# Side-chain changes at a nanobody interface

The target was a carboxymuconolactone decarboxylase-like domain-containing protein from Actinomycetota.

Target sequence: MPSTSGSSRTGQQPSSAGPRIHPGGRRDVGLPVWALSQVAGVVTGTRAPHLFLTLGRHRKLFRGWLRFAGRLMPGGLLPRRETELVILRVAHLRGSRYEFEHHVRLGRRAGLGPADVRRVVEGPQAAGWGPRERLLLQTADRLLADRDLDDEAWAALRGTLDEREAIELCMLVGHYDMLATVLNTLRIQPDQPRRPPWSRRG

Starting nanobody, numbered sequentially along the chain: EVQLQASGGGLVQAGGSLRLSCAASRSIFNRAMDGWYRQAPGKQRELVASIIRLGLTFYPDSVKGRFAISRDNAENTVYLQMNSLKPEDTAVYYCNTIEFGGKNFWGQGTQVTVSS

Predicted structure:
Amino acid sequence: MPSTSGSSRTGQQPSSAGPRIHPGGRRDVGLPVWALSQVAGVVTGTRAPHLFLTLGRHRKLFRGWLRFAGRLMPGGLLPRRETELVILRVAHLRGSRYEFEHHVRLGRRAGLGPADVRRVVEGPQAAGWGPRERLLLQTADRLLADRDLDDEAWAALRGTLDEREAIELCMLVGHYDMLATVLNTLRIQPDQPRRPPWSRRG
Amino acid sequence: EVQLQASGGGLVQAGGSLRLSCAASRSIFNRAMDGWYRQAPGKQRELVASIIRLGLTFYPDSVKGRFAISRDNAENTVYLQMNSLKPEDTAVYYCNTIEFGGKNFWGQGTQVTVSS
Repeated sequence: MPSTSGSSRTGQQPSSAGPRIHPGGRRDVGLPVWALSQVAGVVTGTRAPHLFLTLGRHRKLFRGWLRFAGRLMPGGLLPRRETELVILRVAHLRGSRYEFEHHVRLGRRAGLGPADVRRVVEGPQAAGWGPRERLLLQTADRLLADRDLDDEAWAALRGTLDEREAIELCMLVGHYDMLATVLNTLRIQPDQPRRPPWSRRG
Repeated sequence: EVQLQASGGGLVQAGGSLRLSCAASRSIFNRAMDGWYRQAPGKQRELVASIIRLGLTFYPDSVKGRFAISRDNAENTVYLQMNSLKPEDTAVYYCNTIEFGGKNFWGQGTQVTVSS
């Protein structure tokens, strides 16, 4: 039997590992956070998100984070489709299975189909991206790799995005990079679906 | 380091079926996506099937309904079932696995030839 190749320490959790901090119950996170987490589960087609129930143990931080994150998605200037494509790309490159799977589910609500998810995993070079989508994904890749854009990449971005959109994109990439670090470090386990996606009849 | 081994190719009559297998030399636990590509002489390599970890599949129109990708979790093996084969399906078929984090593995090709 070949030995398992080591799991990537670039932020992926072994599927059999338990969380380092267990998701909180109602007493741990309080009724408002607990109730919100139940609603969030319905929206994503899962039980209450482990992310919310874990971060919700730190109630003040969680509330501040939720307000900030909400202004990026769904409340940002970028169309939801573009926001979801960037989130999926960041999650993929930072090895966050949790974040990737969560946003495959949410991306369906933003019109992302199987071809889009495939292209995100393949990268900005995949056939079928429009020029703006390709630019957004290229920019996300460069920000993750270099923590900066050189002048040529910046000029290309500004040819398409205005100042507010450029600020938002940089913050979106950085935020989901940070979130991937949190998810991976705390070993937050994938959410359980309410129904498997393939179990629908018809 | 990790090597993918594609097998199951061969000669088949039009209308026939083949099942390709892609086995990894070691377990790949962080699979984001597995895919099958084909390349006919003088043509560019093209995707014919993909499956992401969640089970969502994609097929281009040229093979939709005839090809099916599947994954055997226990054997670390990905399959491509090809039914109703046509002469234009003749190509070298390659398998591919992408890990979360972007690491990319390709298998050596296996020849599929569909005679009329």

All structures were computed, so every effect on binding is a prediction rather than a measurement.

## 1. M33F+G101T

M33F+G101T was predicted to be severely damaging, and the starting design remained the template. Met33 in CDR1 had rested against target Arg118 and Val121, while Gly101 in CDR3 had made a main-chain hydrogen bond with target His92. The variant could not be placed reliably on the target. Added bulk may have been responsible, but neither change was tested alone.

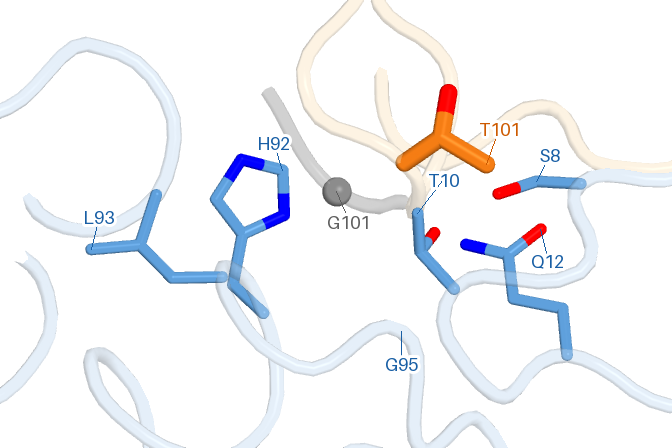
G101T overlaid on the earlier pose near target His92, Leu93 and Gly95, with the old residue gray, the new one orange and the target blue. Each close-up shows one of several predicted models, with close polar atoms joined by dashes; the text follows the consensus of the predictions, so the two can differ.

## 2. F29L

F29L in CDR1 was predicted to be tolerated, without benefit, and was not kept. Phe29 had lacked a consistent partner, whereas the leucine reached target Pro14 in a shifted pose. That loop contact apparently added little.

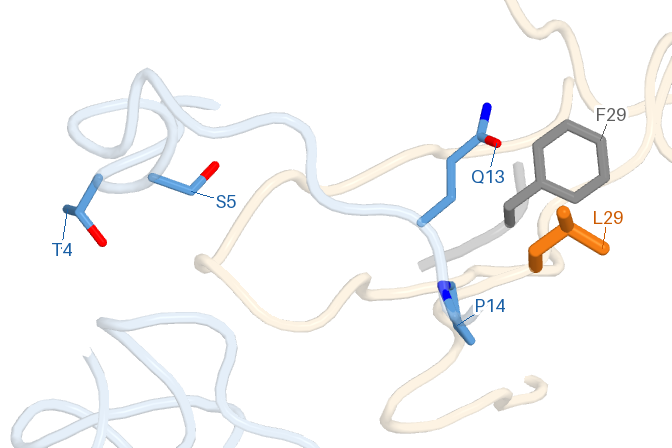
F29L with target Gln13 and Pro14.

## 3. F58D+N104Q

With F58D+N104Q, the modelled interaction became much stronger, and this variant became the template. Phe58 in CDR2 had lain against target Pro114, Ala115 and Arg118. As the pose shifted, aspartate kept the proline and alanine contacts and formed a salt bridge with the arginine. Charge pairing was the likeliest explanation, since CDR3 position 104 had no stable contact before or after, although the changes were not separated.

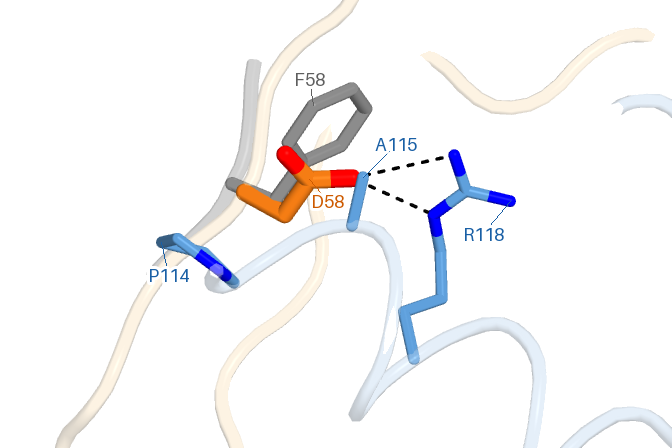
F58D with target Pro114, Ala115 and Arg118.

## 4. R53P

R53P was expected to help and was carried forward. Arg53 in CDR2 had pressed against target Arg97, bringing positive charges together. Proline instead met target Phe100 and Glu101, so the gain plausibly came from relieving repulsion, perhaps also from stiffening the loop. Nearby, binder Ala32 gained contact with target Val121, and binder Leu54 with target Arg105. Some contacts were lost, including the hydrogen bond from framework Tyr37 to target Glu122.

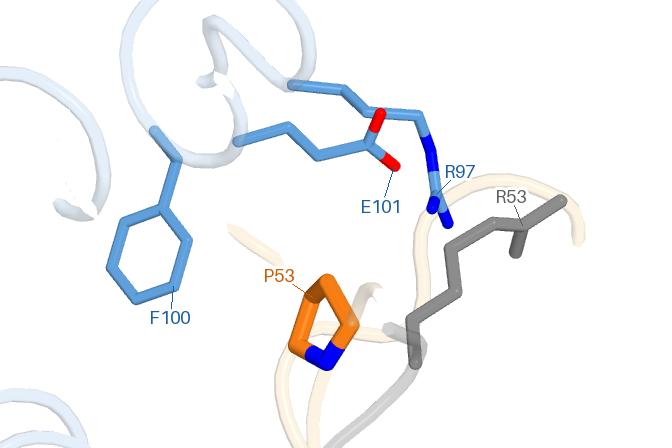
R53P with target Arg97, Phe100 and Glu101.

## 5. I52L+G101R

I52L+G101R was predicted to be advantageous, and both changes entered the template. In an adjusted pose, CDR2 Leu52 retained isoleucine's contact with target Val117 and also reached Arg118. Binder Arg101 preserved the main-chain bond to target His92, lay along Arg94 and Gly95, and hydrogen-bonded to the Arg94 backbone. Either set of new contacts could have explained the gain.

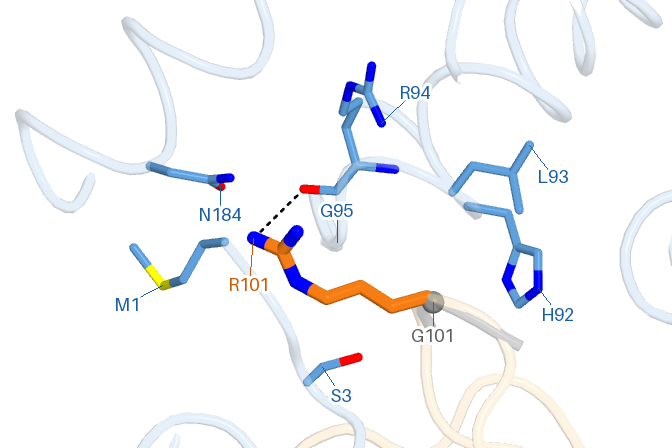
G101R with target His92, Arg94 and Gly95.

## 6. E99S+F100Y

The modelled interaction weakened with E99S+F100Y, so the template stood. CDR3 position 99 only grazed target His92 in either form, and binder Tyr100 occupied the same patch as the phenylalanine, against target His92, Gly95, Arg97 and Phe100. Binder Leu56 lost touch with target Val104, but the contacts at the changed positions did not explain the decline.

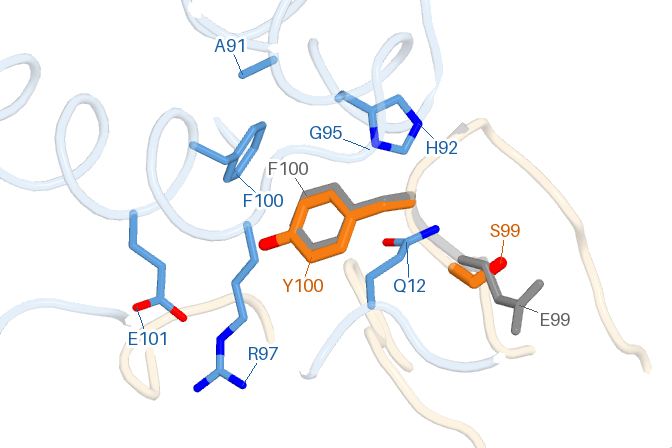
E99S+F100Y with target His92, Gly95, Arg97 and Phe100.

## 7. L54E+L56N

L54E+L56N was expected to hurt badly and was discarded. In CDR2, Leu54 had covered target Glu101, Val104 and Arg105, while Leu56 had spanned target Val104 and Pro114. The pose moved, leaving the glutamate only brushing Val104 and the asparagine only brushing target Arg108. Binder Leu52 and Pro53 lost contacts too. Polar groups probably made poor partners for the valine and proline, and target Glu101 may have repelled the new carboxylate.

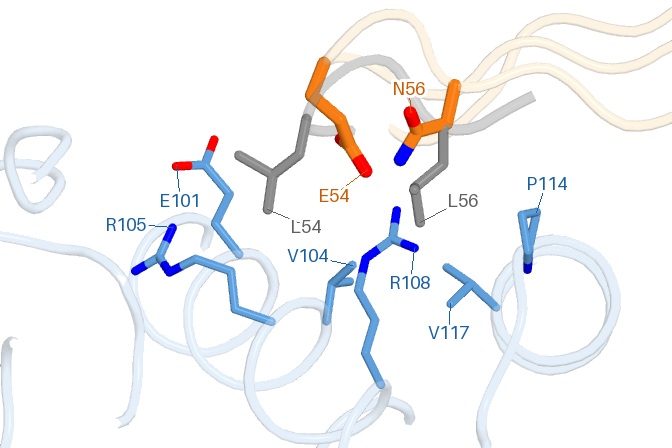
L54E+L56N with target Glu101, Val104, Arg105, Arg108 and Pro114.

## 8. N30F+L54I

N30F+L54I made the modelled interaction much weaker and was not adopted. CDR1 Asn30 had skimmed target Arg97, whereas phenylalanine settled against target Pro14. Binder Ile54 kept all of leucine's partners, but the pose shifted and binder Met33 lost target Val121. Either the new ring or isoleucine's branching near the backbone might have unseated the nanobody; the contacts alone did not account for so large a loss.

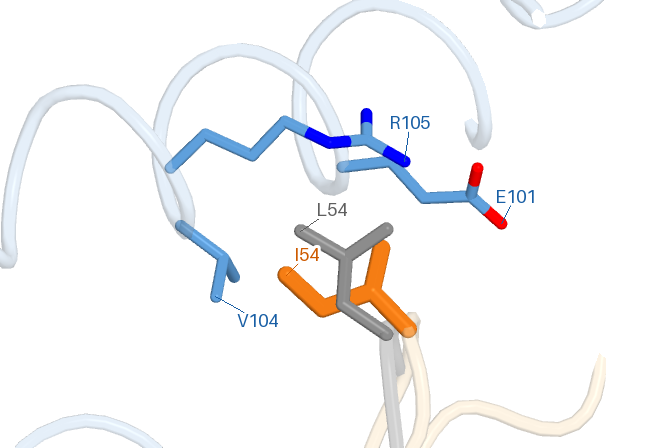
L54I with target Glu101, Val104 and Arg105.

## 9. F29R+L56F

F29R+L56F was predicted to be damaging, and the template was retained. Binder Phe29, which touched target Pro14 in this template, gave way to an arginine whose backbone hydrogen-bonded to target Arg97. Binder Phe56 kept target Val104 and Pro114 and added Arg108, but binder Leu52 lost target Arg118. The larger ring may have disturbed neighbouring packing, although its effect was not isolated.

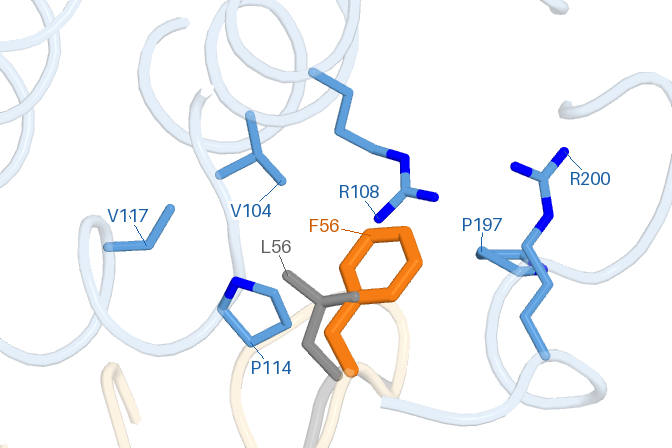
L56F with target Val104, Arg108, Pro114 and Val117.

## 10. I28H+F29N

I28H+F29N left the modelled interaction essentially unchanged and was not taken forward. CDR1 position 28 made no lasting contact as either residue. Binder Asn29 exchanged the target Pro14 contact for a backbone hydrogen bond to target Arg97, while binder Met33 lost target Val121. This stretch of CDR1 seemed to accept polar side chains readily.

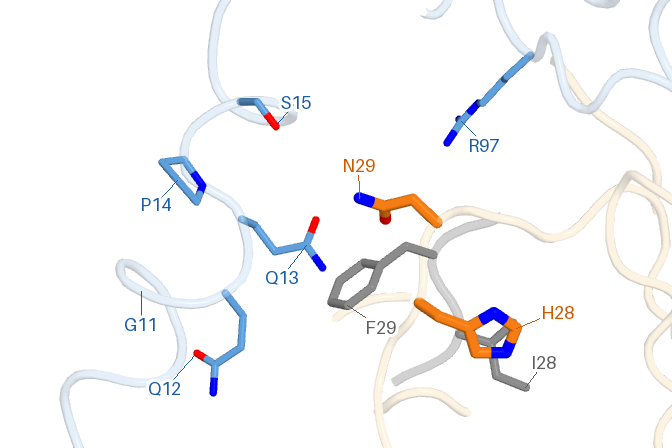
I28H+F29N with target Pro14 and Arg97.

## 11. F29S+R101G

F29S+R101G was predicted to be tolerated, leaving the template as it was. Binder Ser29 also traded target Pro14 for a backbone bond to Arg97. Restoring binder Gly101 removed the contacts with target Arg94 and Gly95 but preserved the main-chain bond to His92. The arginine side chain therefore looked dispensable, hinting that I52L had mattered more in variant 5, unless the serine compensated here.

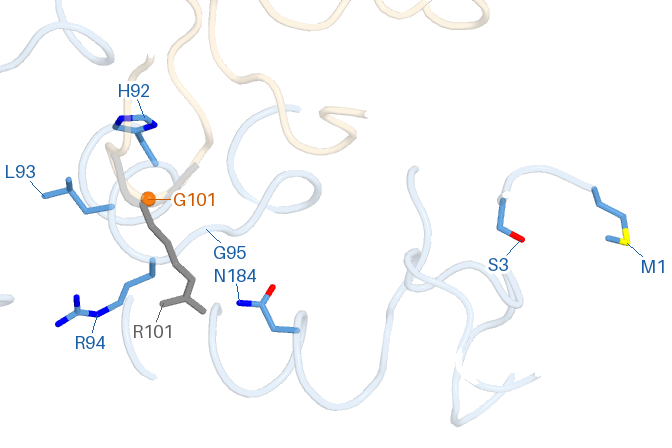
R101G with target His92, Arg94 and Gly95.

## 12. E99D

E99D was expected to hurt and was set aside. Both acids made only glancing contact with target His92. However, binder Arg101 lost its bond to the target Arg94 backbone and its contact with Gly95, while binder Asn30 gained a hydrogen bond to target Arg97. Because variant 11 had shed those Arg101 contacts without evident cost, they were an incomplete explanation. The shorter side chain may have altered how CDR3 was held.

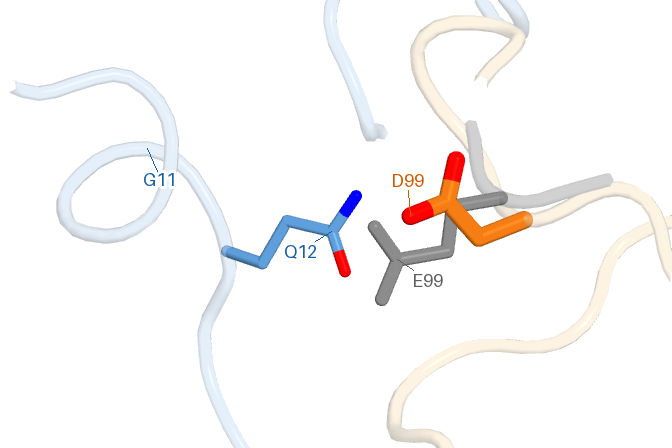
E99D with target Gly11 and Gln12.

## 13. P53G+E99L

With P53G+E99L, the modelled interaction got weaker, and neither change was kept. Glycine gave up proline's contact with target Phe100, and binder Leu99 only grazed target Gly11 and His92. The shifted nanobody picked up target Arg9 and Thr10, but its Ala32, Leu52 and Leu54 lost target Val121, Arg118 and Arg105, respectively. Contacts near the target's N-terminus appeared to be a poor substitute for packing against its helices.

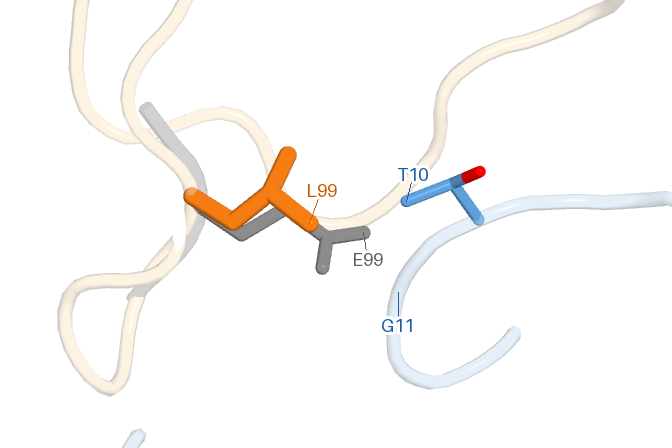
E99L with target Thr10 and Gly11.

## 14. L52G

L52G was predicted to be damaging and was rejected. Leucine had fitted against target Val117 and Arg118, and glycine held neither. Binder Met33 reached Val117 and framework Tyr37 regained its bond to target Glu122, but these apparently could not replace the missing hydrophobic side chain.

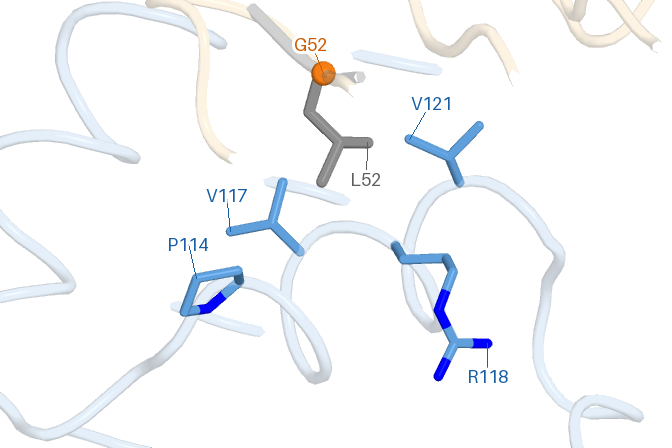
L52G with target Pro114, Val117, Arg118 and Val121.

## 15. F29S+T57K

F29S+T57K was expected neither to help nor to hurt, and the template stayed. Binder Ser29 gave up target Pro14 and only skimmed Arg97, while CDR2 position 57 remained at the fringe of target Pro114. The hydrogen bond from framework Tyr37 to target Glu122 returned without net benefit. Both changed positions seemed peripheral.

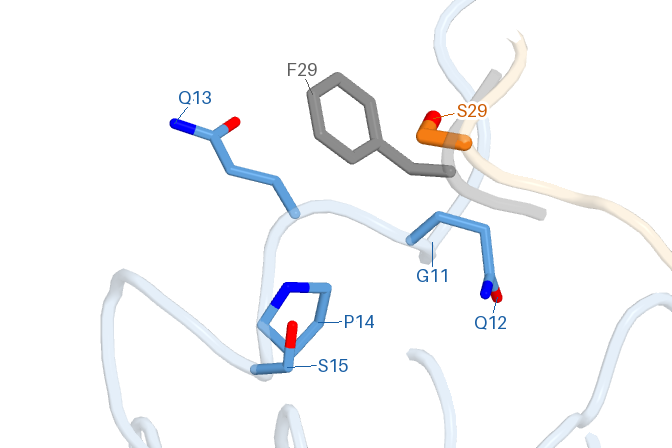
F29S with target Gln12, Gln13, Pro14 and Ser15.

## The final design and what the target favored

The best design was variant 5, carrying I52L+R53P+F58D+G101R+N104Q relative to the start. Its modelled interaction was much stronger than the starting nanobody's, and its interface was predicted with confidence.

Final sequence: EVQLQASGGGLVQAGGSLRLSCAASRSIFNRAMDGWYRQAPGKQRELVASILPLGLTDYPDSVKGRFAISRDNAENTVYLQMNSLKPEDTAVYYCNTIEFRGKQFWGQGTQVTVSS

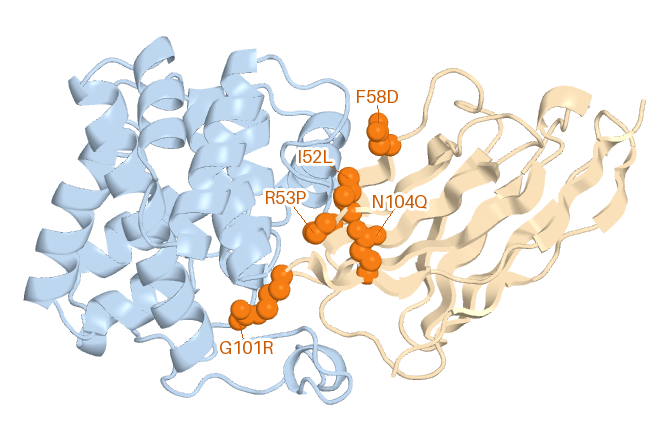
The final complex, with the target pale blue, the binder pale orange and the side chains that differ from the start as orange spheres.

The predictions favored a largely aliphatic CDR2 against the target's helices: Leu52 on target Val117 and Arg118, Leu54 across target Glu101, Val104 and Arg105, and Leu56 between target Val104 and Pro114. They also favored charges suited to the target's arginines, with aspartate at binder position 58 facing Arg118 and proline at 53 replacing a positive charge beside Arg97.

Around this core, binder Ala32, Met33 and Ile98 covered target Val121, and framework Leu47 met target Arg118. In CDR3, the preferred arrangement kept Glu99, a phenylalanine at 100 against the patch around target Gly95, and a main-chain bond from position 101 to target His92, which either glycine or arginine could supply. Binder positions 28, 29 and 57 appeared permissive.

The predictions argued against removing the side chain at binder position 52 or shortening the acid at 99. On the less certain evidence of paired changes, they also disfavored polar residues at 54 and 56, β-branching at 54 or 101, glycine at 53, tyrosine at 100, and new aromatic rings at 30, 33 or 56.